Biochemist: The target is subunit IIB of a PTS cellobiose transporter from Bacillota: MKKVLIICAAGMSSSLIAKKTTDFFKTKNVPIELDATTVSKAPQLIQRGDFDFYLVSPQAKMSYEGLAKEAEKMGLPIDNIPPQSYIPTEAGITSLAKQVFTQLKPQLQAEK

The starting design is a 75-residue minibinder: NNEGLSPEEQLARFFGLEEEPPPIVRAIKHHIKLVPEVGEMIKNEGLSEGMVREILSTYAMATEEFIDFIKKELN

Where does it sit?

Structural biologist: Binder helix 1 lies against target F24, F25 and F101. Helices 2 and 3 cover the target's stretch from P83 to A91, with helix 3 also reaching M12 and S13. All structures and outcomes here are predictions, and real binding may differ. Each trial is compared with the reference, the best design so far.

Biochemist: The first trial pairs L17Y with Y59R. Binder L17 rests on target K98 and F101, and Y59 on target I87.

Structural biologist: The pair is computed to be strongly unfavorable, and the model finds no reliable placement. Charged arginine may suit nonpolar I87 poorly, but either edit could be responsible.

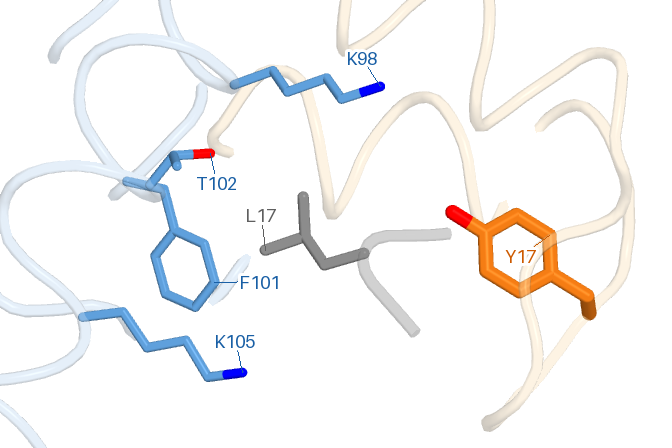
L17Y overlaid on the reference pose near target K98 and F101, with the old side chain gray, the new one orange and target residues blue. These views use one predicted model apiece and draw its polar contacts as dashes; a bond that most other predictions lack is treated as absent in the text.

Biochemist: What about E18L? This helix 1 glutamate has no consistent partner.

Structural biologist: It is predicted to bind more tightly and becomes the reference. Leucine only grazes target T94. Binder E19 gains a salt bridge to target K98, while binder F14 and L17 lose packing, so the benefit may be indirect.

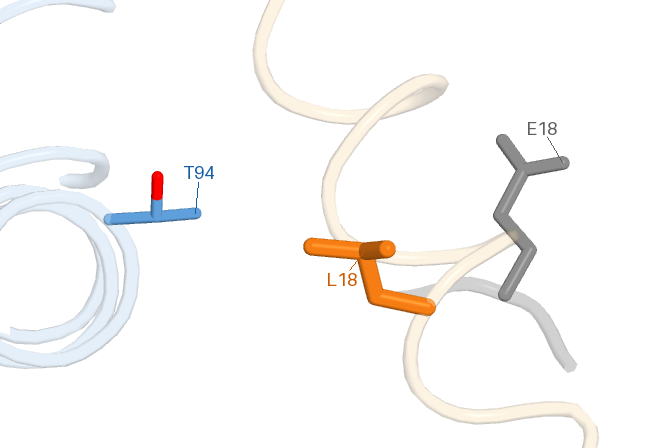
E18L near target T94, with the old binder overlaid on the new pose.

Biochemist: Next come F15Y and A62M. F15 lies against target F24, A97, K98 and F101; A62, in helix 3, against target P83 and Q84.

Structural biologist: They come out far behind in the prediction, with no dependable pose. Burying a hydroxyl or crowding alanine's place could each be costly.

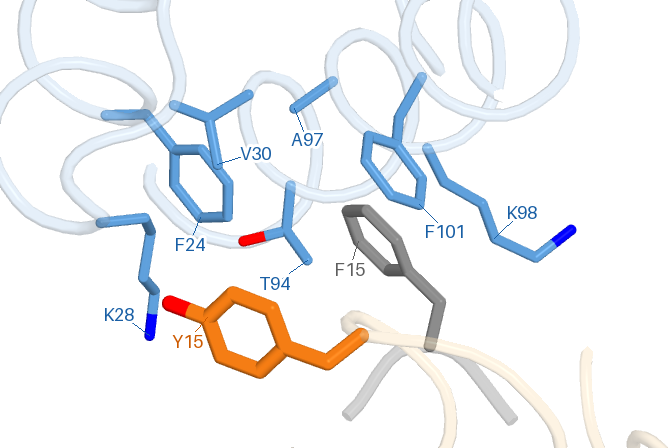
F15Y overlaid on the reference pose among target F24, A97, K98 and F101.

Biochemist: And S6N with E37Y? Loop residue S6 has no steady contact. E37, in helix 2, hydrogen-bonds to target T89 and the backbone of E90 and A91.

Structural biologist: That variant is predicted to bind much more weakly. N6 brushes target K112, and Y37 packs on T89 without the hydrogen bonds. Their loss is the likelier cause, since a carboxylate suits backbone NH groups, even beside the target's negative E90.

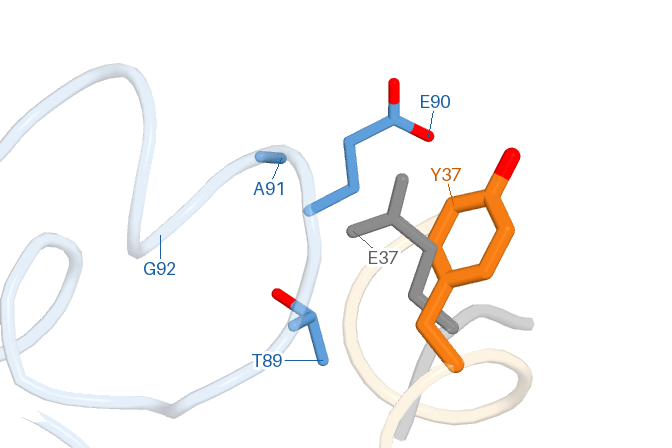
E37Y beside target T89, E90 and A91.

Biochemist: Now P22D and E65Y. P22 is in a loop with no regular partner, and E65, in helix 3, touches target P83.

Structural biologist: Together they are computed to be favorable, and both carry forward. D22 finds no partner either, while Y65 spreads over target P82, P83 and Q84. Aromatic rings stack well on proline, which may help, though neither edit is isolated.

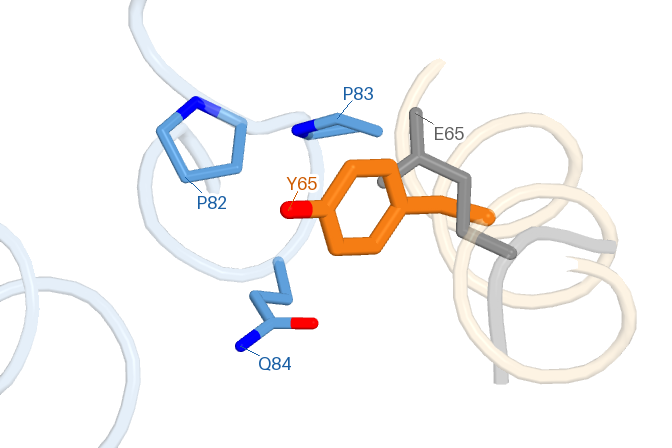
E65Y beside target P82, P83 and Q84.

Biochemist: How does V38N fare? This helix 2 valine just skims target I87 and T89.

Structural biologist: It falls far behind in the prediction. Asparagine makes no steady contact, and binder K33 and E37 stop packing on target A91. Perhaps the nonpolar valine helps position the helix.

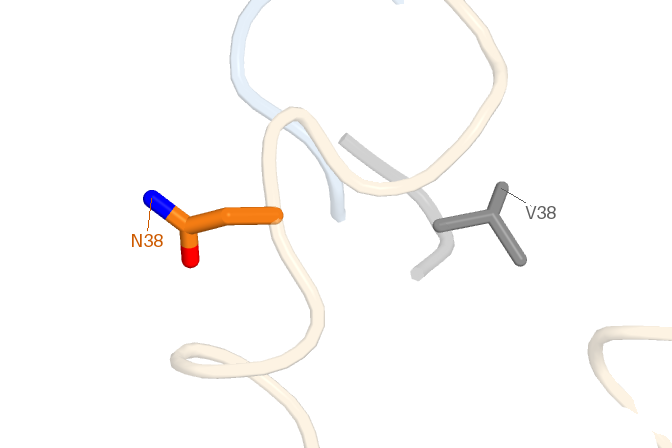
V38N, with the old binder overlaid on the new pose and no target residue close enough to draw.

Biochemist: Then Y59L, at the helix 3 tyrosine that packs on target I87.

Structural biologist: Tighter binding is predicted, making this the reference. Leucine keeps the same partner. A smaller, wholly nonpolar side chain may fit isoleucine better, although the contacts alone don't explain the gain.

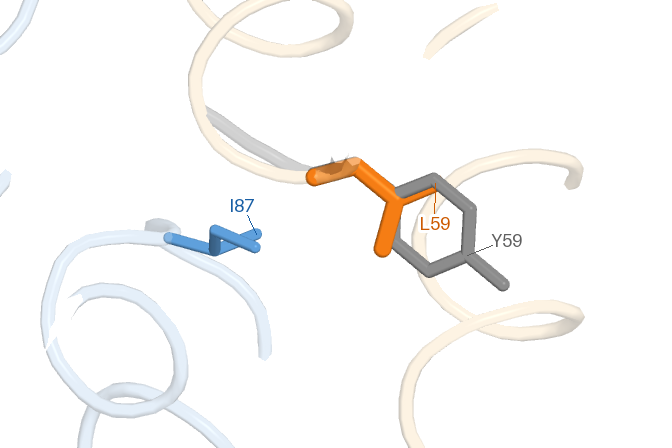
Y59L against target I87.

Biochemist: What of P7Y with T58Y? P7, in helix 1, touches target N29. T58, in helix 3, hydrogen-bonds to target Q59 and packs on P83, Y86 and I87.

Structural biologist: The combination is computed to be very unfavorable. Y7 adds contact with target V30. Y58 hydrogen-bonds to target S13 instead of Q59 and leaves P83 and I87. The ring may be too large for threonine's niche, though P7Y could contribute.

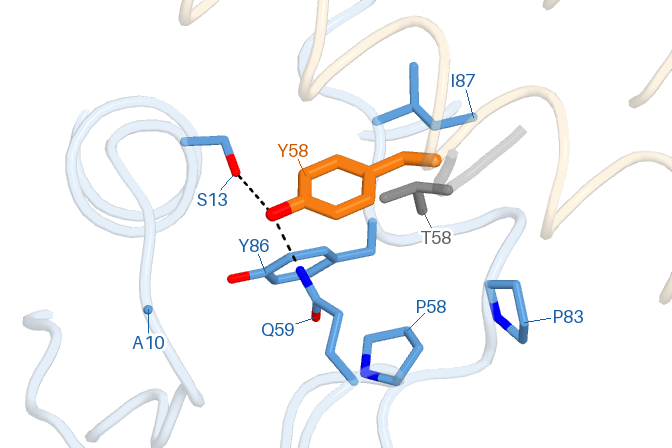
T58Y among target S13, Q59, P83, Y86 and I87.

Biochemist: Next is A12E, where the helix 1 alanine meets target F101.

Structural biologist: The prediction is about level, so the reference stays. Glutamate keeps F101 and adds a salt bridge to target K105. Such pairs often gain little, since both charges are already well served by water.

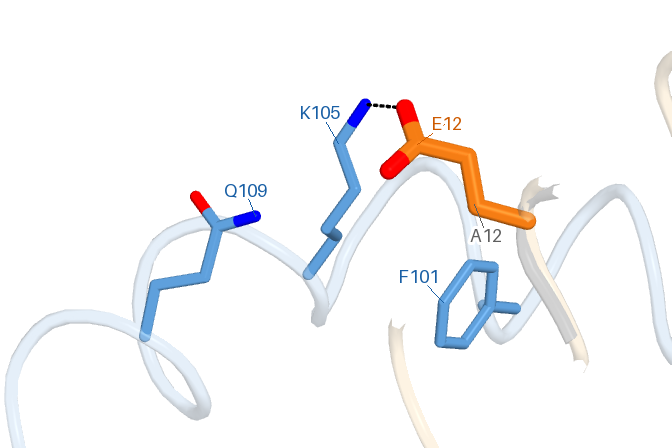
A12E near target F101 and K105.

Biochemist: And G39P with Y65H? G39, in helix 2, has no stable contact, while Y65 covers target P82, P83 and Q84.

Structural biologist: This pair comes out ahead in the prediction and joins the reference. P39 has no steady partner, and H65 keeps only P83, but binder L34 gains target A91 and binder M51 gains target L16. Proline might stiffen the binder usefully, though the credit can't be divided. Tyrosine's wider coverage appears dispensable.

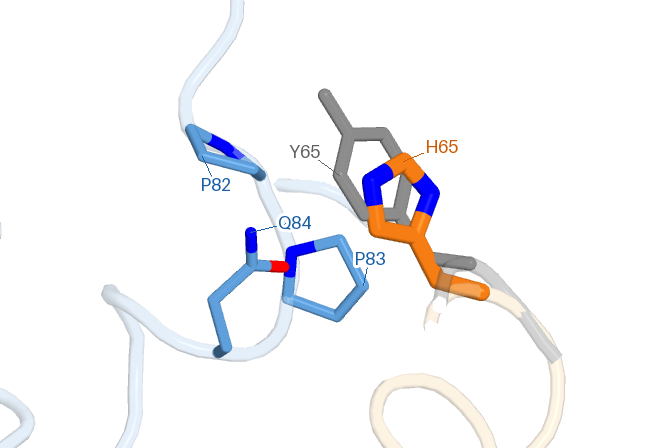
Y65H beside target P82, P83 and Q84.

Biochemist: What does L11F do? L11, in helix 1, nestles among target F24, F25, K28, V30 and F101.

Structural biologist: Much weaker binding is predicted. Phenylalanine retains F24 and F101 and reaches target T94, but loses F25, K28 and V30. The pocket seems to suit leucine's branched shape better than a flat ring.

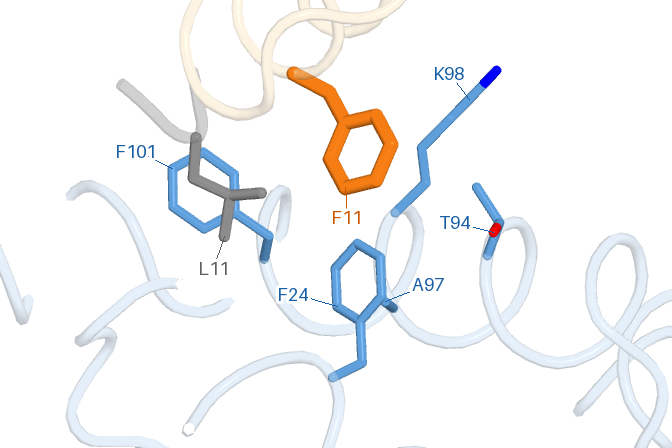
L11F near target F24, T94 and F101, with the old binder overlaid on the new pose.

Biochemist: E8K reverses a charge in helix 1, where E8 packs on target F101 and L108.

Structural biologist: Predicted binding is essentially unchanged, and the edit is left out. Lysine keeps that packing and hydrogen-bonds to the backbone of target K105 and L108. The carbon stem both residues share may matter more than the charge.

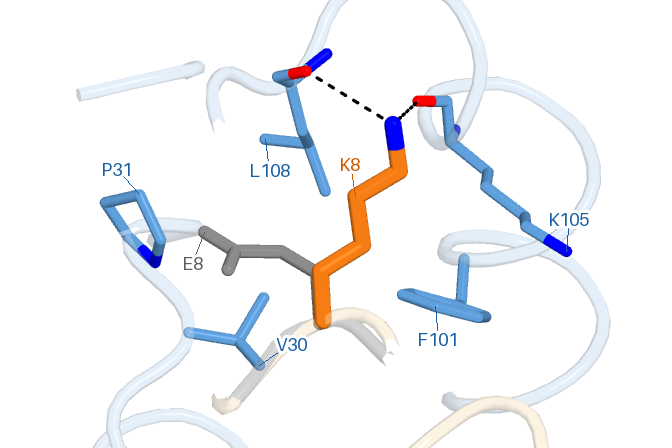
E8K near target F101, K105 and L108.

Biochemist: Now L47Q and G50F. Loop residue L47 lightly touches target L16, and G50, in helix 3, brushes target M12.

Structural biologist: They come out behind in the prediction. Q47 still grazes L16, and F50 packs on M12, but binder E54 loses its packing on M12 and binder M51 loses L16. The ring may displace its neighbors, or glutamine may serve less well than leucine.

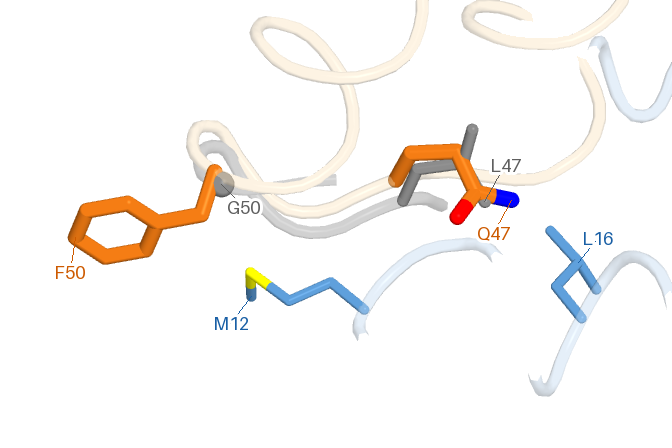
G50F and L47Q near target M12 and L16.

Biochemist: What about F14K? In the reference, this helix 1 residue only skims target F24, K28 and T94.

Structural biologist: The edit is computed to be highly unfavorable. Lysine ends up near the target's positive K112, and helix 1 contacts rearrange, with binder L11 losing target F24. F14 may keep that helix seated despite its light contact.

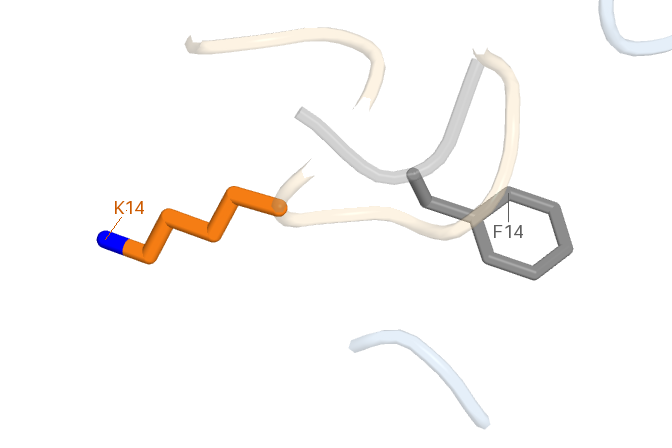
F14K, with the old binder overlaid on the new pose and no target residue close enough to draw.

Biochemist: Then F14A, at that same lightly touching position, with L34A. L34, in helix 2, packs on target Q84, I87 and A91.

Structural biologist: This design is predicted to bind far more weakly. A14 grazes target K28 and T94, A34 merely brushes target T89, and binder L11 loses target F25. Both edits remove nonpolar bulk, so either or both could loosen the fit.

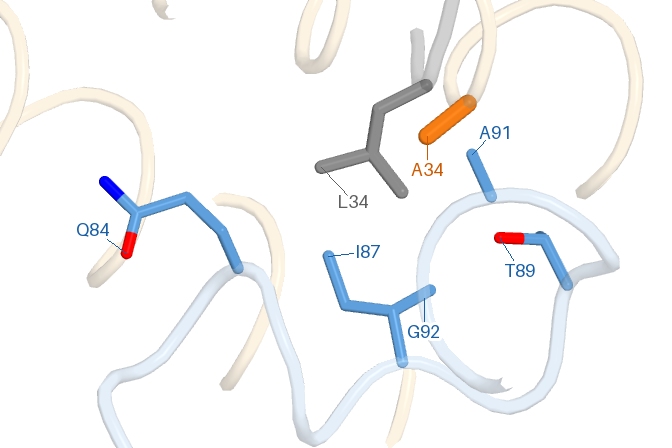
L34A near target Q84, I87, T89 and A91.

Biochemist: And L11A with F14E? L11 fills the pocket by target F24, F25 and F101, with F14 at its edge.

Structural biologist: They land far behind in the prediction. A11 retains only F101, and E14 forms a salt bridge with target K28. That pairing probably can't replace the lost nonpolar bulk, though the edits' shares are unknown.

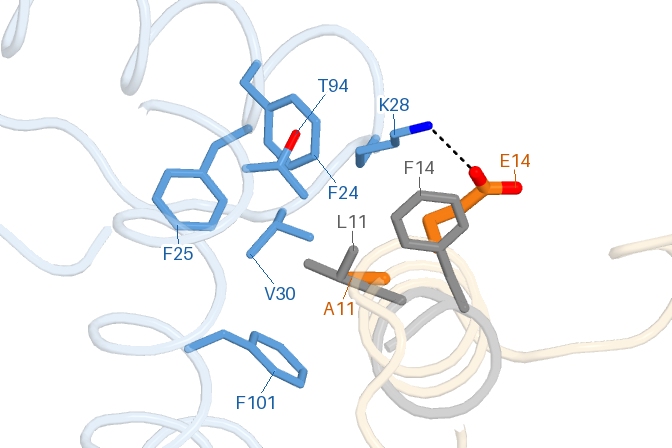
L11A and F14E near target F24, F25, K28 and F101.

Biochemist: What happens with E45I? E45, in helix 2, forms a salt bridge with target K20.

Structural biologist: It is computed to be strongly unfavorable. Isoleucine hardly reaches K20, and binder L34 and E37 lose packing on target A91. This charge pair may anchor the helix.

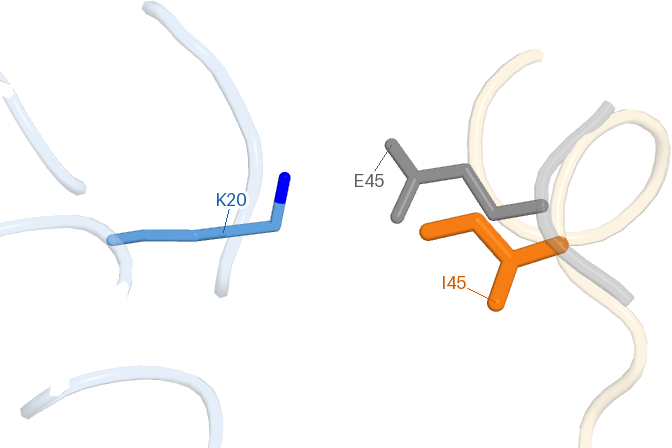
E45I beside target K20.

Biochemist: Which design is best overall?

Structural biologist: The one carrying E18L, P22D, G39P, Y59L and E65H, the last by way of tyrosine. It comes out far ahead of the start in the prediction, with a confidently modelled interface.

Its sequence is: NNEGLSPEEQLARFFGLLEEPDPIVRAIKHHIKLVPEVPEMIKNEGLSEGMVREILSTLAMATEHFIDFIKKELN

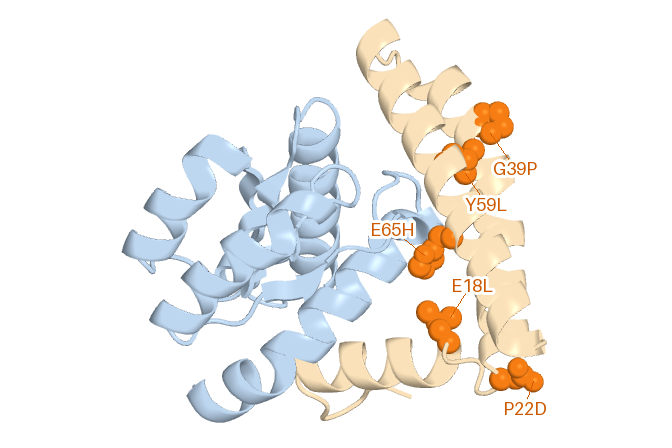
The final complex, with the target pale blue, the binder pale orange and side chains that differ from the start as orange spheres.

Biochemist: So what does this target want from a binder?

Structural biologist: The predictions favor nonpolar packing in two regions. Around target F24, F25 and F101, they favor binder L11 and F15, supported by F14, with leucine at 18. Around target P83 and I87, they favor binder L34 and L59, a compact T58 and A62, and perhaps a ring at 65.

The favored polar anchors are binder E37 at target T89 to A91 and binder E45 at target K20. Binder E54 also hydrogen-bonds to target M12 and S13, though no edit probes it. Support for F15, L34, E37, T58 and A62 comes only from paired edits.

The predictions argue against enlarging snug side chains, removing those anchors, or making F14 or V38 polar just because they touch the target so lightly. Adding a salt bridge at 12 or reversing the charge at 8 brings no clear computed gain.